A tyrosine flanked by leucine and isoleucine side chains marks this largely helical site on the Antitoxin SocA-like Panacea domain-containing protein from Fusobacterium.

Target sequence: MEKIVDIAKYLSKKYFSEKGELIDEMKLHKITFFIQKESFSRYGEPMFEEDFEGWKLGPVCRAIRKDFEKIQKFKDKVFLEKENIEIVDFIFEKYKDMNSYELSHLTHLEYSWIKSRIGIENGENGNVIISKEDIFLDAKELNS

Starting minibinder, 77 residues: MSESYKKARKAFKNSKKIKKYIKEFVKTGKKEYEAKAFREIRKIVIKYGKNPKDMYEILQELFKEFLEEVKELIKKQ

Predicted complex (target, then binder):
Amino acid sequence: MEKIVDIAKYLSKKYFSEKGELIDEMKLHKITFFIQKESFSRYGEPMFEEDFEGWKLGPVCRAIRKDFEKIQKFKDKVFLEKENIEIVDFIFEKYKDMNSYELSHLTHLEYSWIKSRIGIENGENGNVIISKEDIFLDAKELNS
Amino acid sequence: MSESYKKARKAFKNSKKIKKYIKEFVKTGKKEYEAKAFREIRKIVIKYGKNPKDMYEILQELFKEFLEEVKELIKKQ
């Protein structure tokens, strides 16, 4: 089980190495959401324990928001398990060039995010947790 | 109501797969049938939606309608 902040640090360093610029926070939230979905798809298991909330522009993890400045400083050496790196790199390559609003749109079509928005006005951020079970059900769409 | 919405809603109301998944969800309570119904609604929305915002808005409205239909059928049990 990884910590989402360690995954975010790995992503931020990889993005800076490839693009010469700092990854924006919205992209981190969406890429890590799709990493969790992919972990469920391949292994039936979450990669990390931290939850996302269903905000208006897509899933948001409060741990990433809290530590975002630290995530971008590249001061810490990060260790991820080999099997997890394979998933992280796969999802990074898939989405690294997509802009944050395109990523947000993709998450707006996910069952798990829509479920978290029930009873929330479209202009409101909301704060309902996106359950891991619902992310798992999103991941099963590849097998139906 | 937009033309996209009207077409999507008509397809939603006429879908045999969605009717099947509503019945299975009401019968079993299993979230997998709710998720399968959602995927069918999403396919309809992608087919008739004109742009990302339009698709998102239609999807929310039709899923709300799905949930209301489920509630009504549970009351009749």

Every structure here is a computer model, and every effect on binding is predicted from such models rather than measured.

That tyrosine is the target's Y111. At the start, the binder meets the site with K31, E34, A35, F38, R39 and R42 on helix 3, and P52, Y56, L59, Q60, F63 and L67 on helix 4. Each design changes the template, meaning the best binder so far.

Problem: How does R39->E, on helix 3, compare with the start?

Solution: It is a poorer predicted binder. R39 hydrogen-bonds to the backbone of target L137 and rests against E141, whereas glutamate only grazes N143. Binder R42 also loses its salt bridge to E141. An acid probably sits badly so near that acidic target residue.

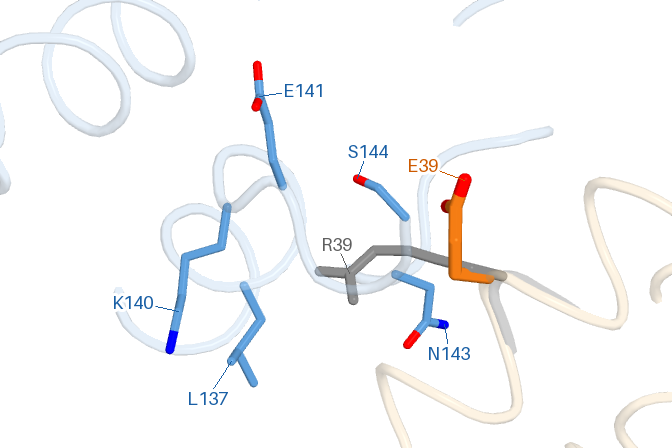
R39->E near target L137, E141 and N143, with the old side chain gray, the new one orange and target residues blue. Dashes in these pictures mark polar contacts in a single prediction; the text follows the consensus of the predictions, so the two can differ.

Problem: What follows from M55->Q/Q60->M on helix 4?

Solution: A large predicted gain makes this the template. Position 55, previously without a stable contact, now brushes target L109. Position 60 trades a hydrogen bond to target N122 for packing against I114, which binder Y56 now reaches too. Better nonpolar cover of I114 is a plausible cause, though this design cannot separate the two changes.

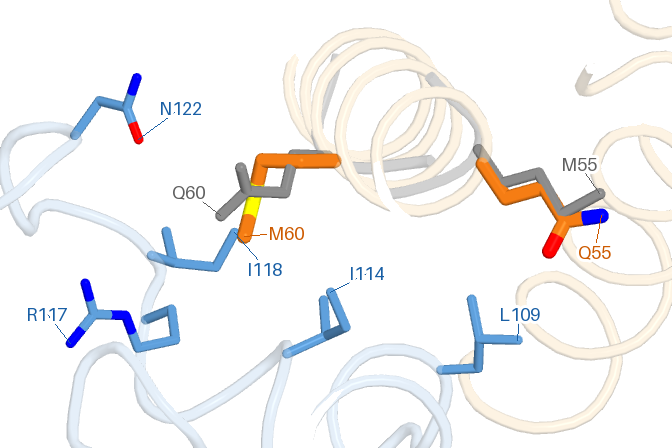
M55->Q/Q60->M with target L109, I114 and N122.

Problem: What does F38->M do on helix 3?

Solution: It brings a large predicted loss. The ring lies against target L109, E110, Y111 and I114, and methionine keeps only the last two. Binder Y56 and M60 also leave I114, and R39 loses its hydrogen bond, although K36 gains contact with target L142. A flexible chain seems unable to replace the broad ring.

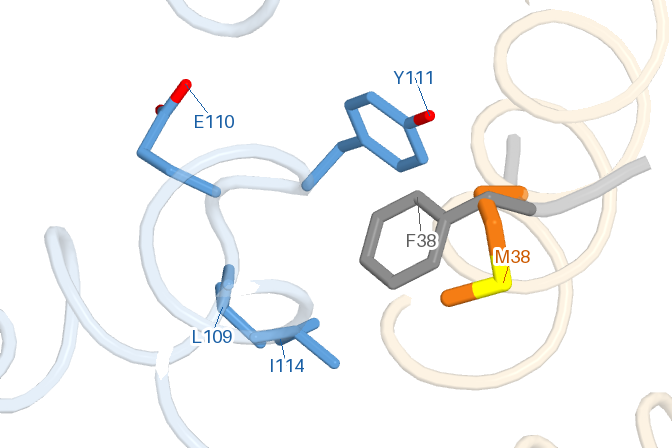
F38->M among target L109, E110, Y111 and I114.

Problem: How does F38->M/Q55->M fare?

Solution: This is a much poorer predicted binder than the template. M38 again misses target L109 and E110, and M55 gives up the light touch on L109. Since F38->M alone carries a large predicted loss, little can be concluded about position 55.

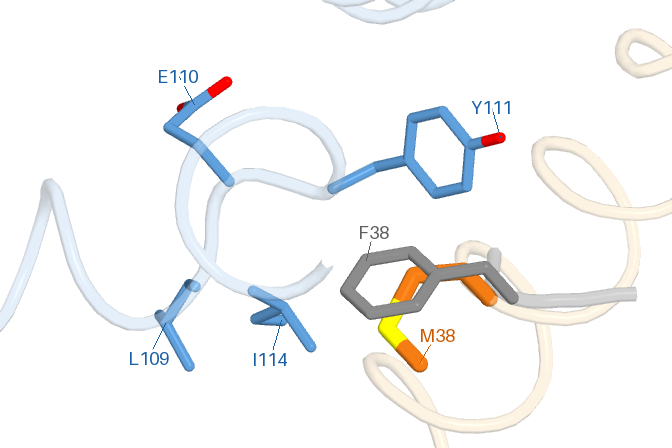
F38->M in the paired design, beside target L109, E110, Y111 and I114.

Problem: What is the effect of L59->E/F63->Y on helix 4?

Solution: The predicted loss is large. In the template, L59 covers target L109 and I114, while F63 meets I114, K115 and I118. The variant cannot be placed reliably, so its contacts are unknown. Burying a charge against nonpolar residues is usually costly, but either change could be responsible.

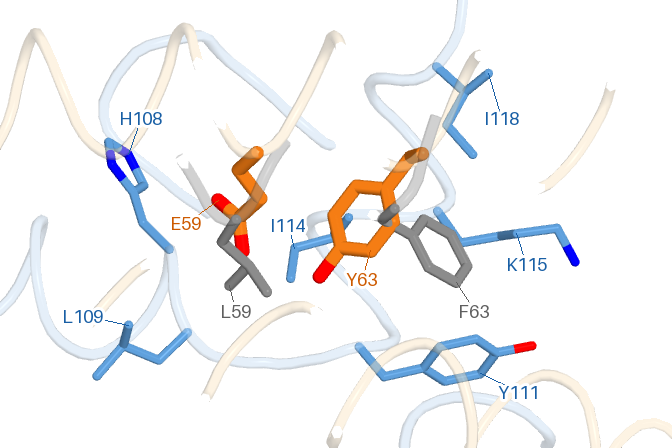
L59->E/F63->Y with target L109, I114, K115 and I118.

Problem: What happens with the charge reversal E34->R on helix 3?

Solution: The result is a much poorer predicted binder. E34 lies against target Y111 and K115, hydrogen-bonding to the first and forming a salt bridge with the second. Arginine would bring like charge toward K115, a likely problem, although modelling gives no dependable arrangement to confirm it.

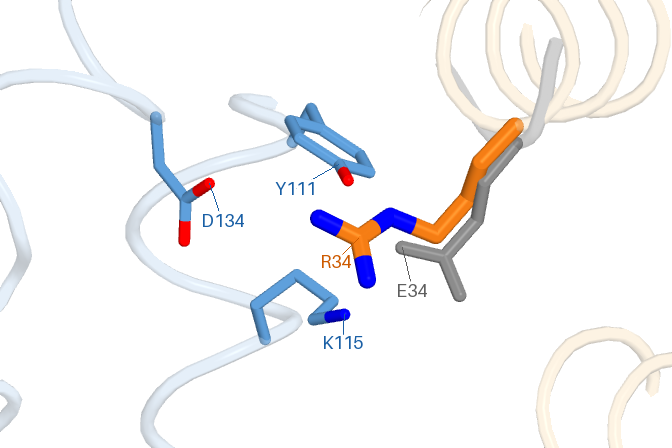
E34->R laid onto the template's pose, near target Y111, K115 and D134.

Problem: Where does F38->S/R39->A stand against the template?

Solution: It shows a large predicted loss. Serine retains only target Y111 from the ring's partners, and alanine loses the L137 hydrogen bond and scarcely reaches E141. Binder F63 picks up target Y111, but Y56 leaves I114. Shrinking both neighbours probably leaves the interface underfilled.

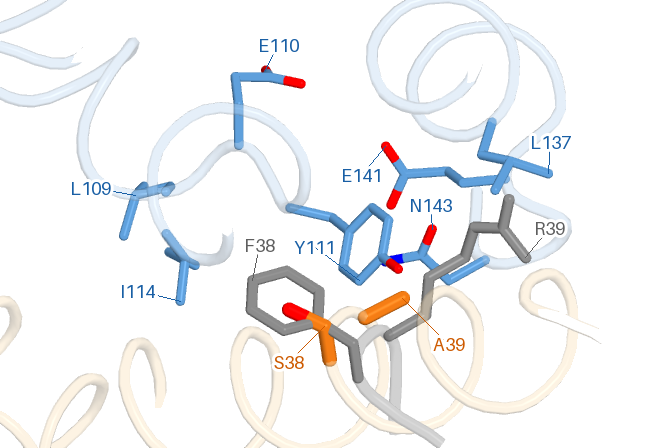
F38->S/R39->A facing target L109, Y111, I114, L137 and E141.

Problem: What comes of R39->F?

Solution: It is a better predicted binder and becomes the template. The hydrogen bond to the backbone of target L137 disappears, but the ring settles against Y111, L137, D138 and E141. Broader packing apparently outweighs the lost bond; even acidic residues offer carbon atoms for a ring to lie on.

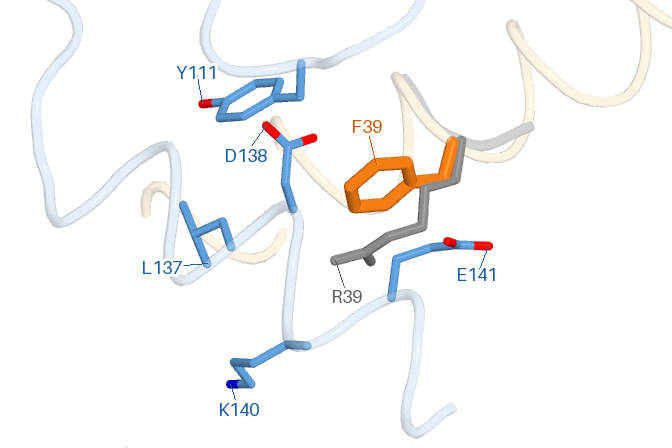
R39->F beside target Y111, L137, D138 and E141.

Problem: How does R42->N on helix 3 perform?

Solution: A large predicted loss follows. Asparagine preserves the hydrogen bond to the backbone of target L109, but loses the packing on that residue and the salt bridge to E141. Binder F39 also slips off target D138. The hydrogen bond alone seems insufficient without length or positive charge.

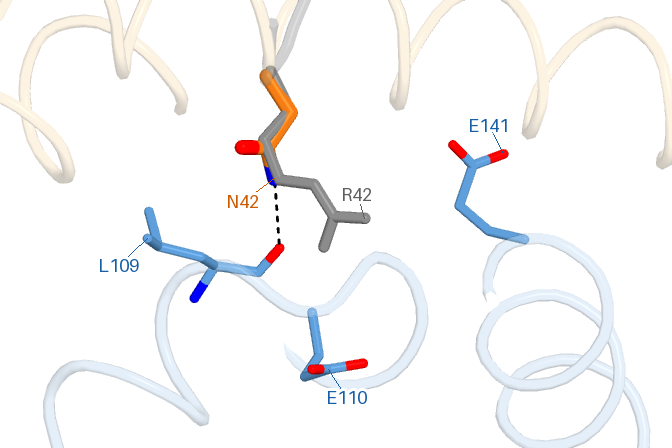
R42->N near target L109, E110 and E141.

Problem: What results from A35->V/M60->A, one change on each contacting helix?

Solution: The pair gives a much poorer predicted binder. Valine keeps alanine's partners, target Y111 and L137, while A60 hardly reaches I114. Binder K31 and F63 gain contact with Y111, but E34, F38 and F39 lose packing on target K115, L109 and Y111, respectively. Crowding at 35, a gap at 60, or both may be to blame.

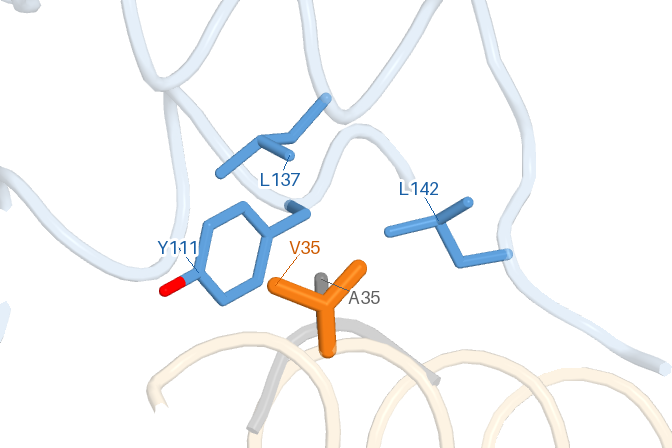
A35->V with target Y111, L137 and L142.

Problem: What does adding a hydroxyl through F38->Y do?

Solution: It causes a predicted loss. Tyrosine stays against target E110, Y111 and I114, but exchanges packing on L109 for a hydrogen bond to its backbone. Binder F39 loses target D138, and Y56 loses H108. Accommodating the hydroxyl may disturb the surrounding fit.

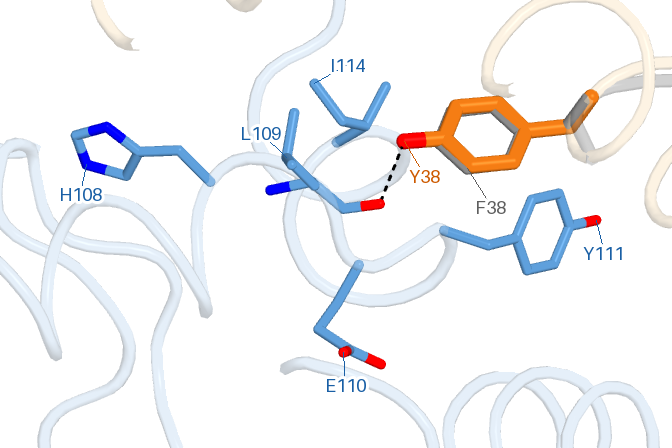
F38->Y among target H108, L109, E110, Y111 and I114.

Problem: How does F63->L compare?

Solution: It is a far poorer predicted binder. Phenylalanine spans target I114, K115 and I118, while leucine reaches only I114. Binder F38, Y56 and L67 also lose contact with target L109, I114 and I118, respectively. Nonpolar character is apparently not enough without the ring's reach.

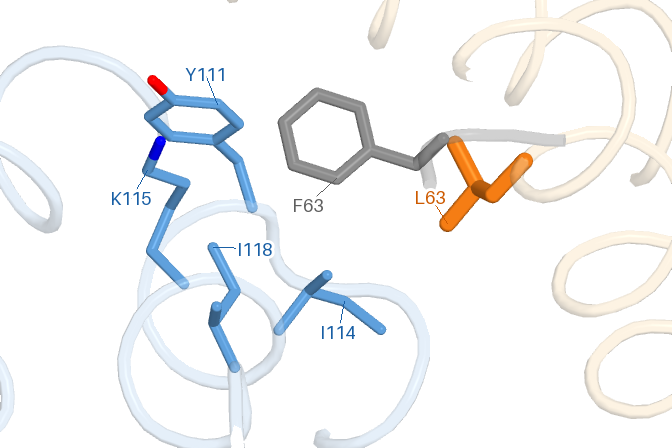
F63->L beside target Y111, I114, K115 and I118.

Problem: What is the outcome of F39->Y?

Solution: There is a predicted loss. Tyrosine adds a hydrogen bond to target D138 but leaves L137, and binder R42 loses its salt bridge to target E141. As at position 38, the new bond does not appear to repay the contacts it displaces.

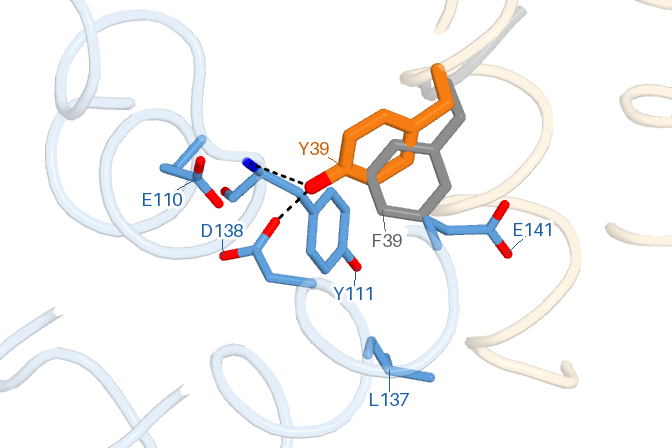
F39->Y near target Y111, L137, D138 and E141.

Problem: How does M60->V turn out?

Solution: Valine makes a poorer predicted binder. Methionine rests on target I114, which the shorter, branched side chain only skims. This suggests that reach matters here, in keeping with the design containing M60->A.

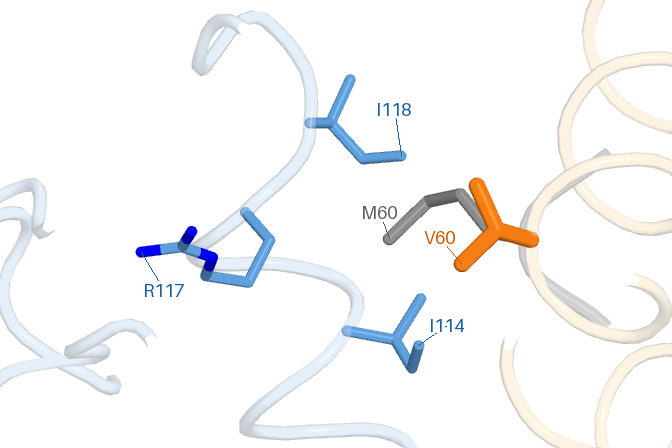
M60->V with target I114, R117 and I118.

Problem: What follows from R42->K?

Solution: Predicted binding is essentially unchanged, and the template keeps arginine. Lysine reproduces the backbone hydrogen bond and packing at target L109, along with the salt bridge to E141. Taken with R42->N, this points to a preference for a long, positive side chain.

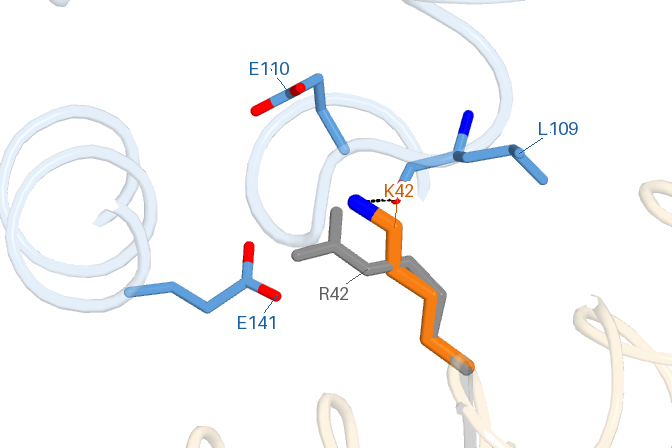
R42->K beside target L109, E110 and E141.

Problem: What does Y56->E do on helix 4?

Solution: It yields a predicted gain and is kept. Tyrosine lies against target H108, W113 and I114, whereas glutamate rests against H105 and H108 and hydrogen-bonds to both. Binder M60 also gains contact with target R117. Histidines can donate hydrogen bonds to a carboxylate, which may explain why an acid suits this spot.

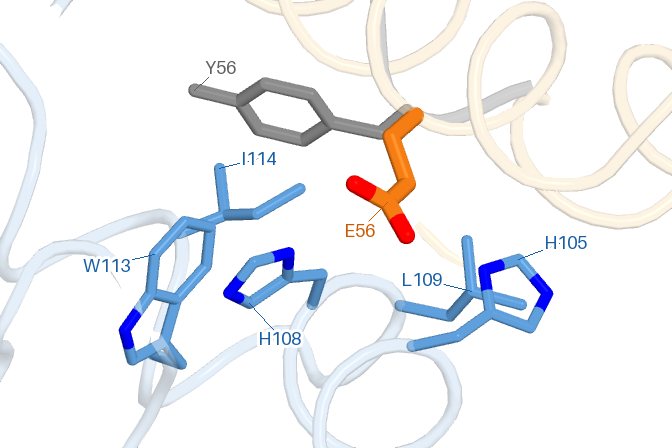
Y56->E among target H105, H108, W113 and I114.

The best design overall carries R39->F/M55->Q/Y56->E/Q60->M. It is a far better predicted binder than the start, and its interface is modelled with confidence.

Final sequence: MSESYKKARKAFKNSKKIKKYIKEFVKTGKKEYEAKAFFEIRKIVIKYGKNPKDQEEILMELFKEFLEEVKELIKKQ

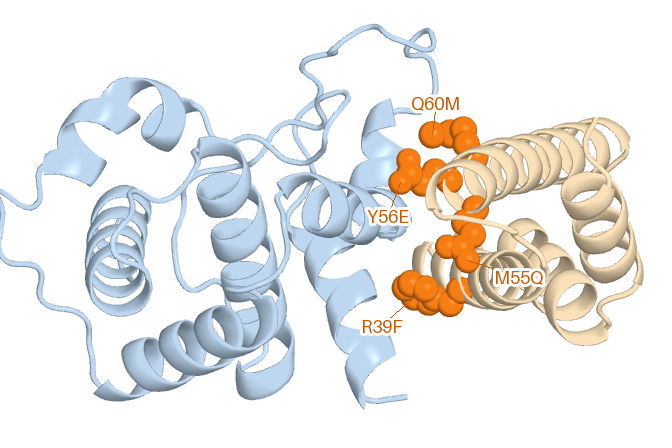
The final complex, with the target pale blue, the binder pale orange and side chains that differ from the start as orange spheres.

Against this target, the predictions favor a nonpolar core laid over L109, Y111, I114, I118 and L137. The binder supplies it with phenylalanines at 38, 39 and 63 and a long methionine at 60. A small A35 and a nonpolar L59 accompany them, although those positions are changed only in pairs.

Around that core, the predictions favor matched polar groups: glutamate at 34 for target Y111 and K115, glutamate at 56 for target H105 and H108, and arginine or lysine at 42 to reach target L109. In the final model, binder Q55 also hydrogen-bonds to H105, while the salt bridge from R42 to target E141 is absent. The predictions argue against shortening 42 or 60, giving up the rings at 38 or 63, adding hydroxyls to the rings at 38 or 39, and placing a positive charge at 34 or a negative one at 39.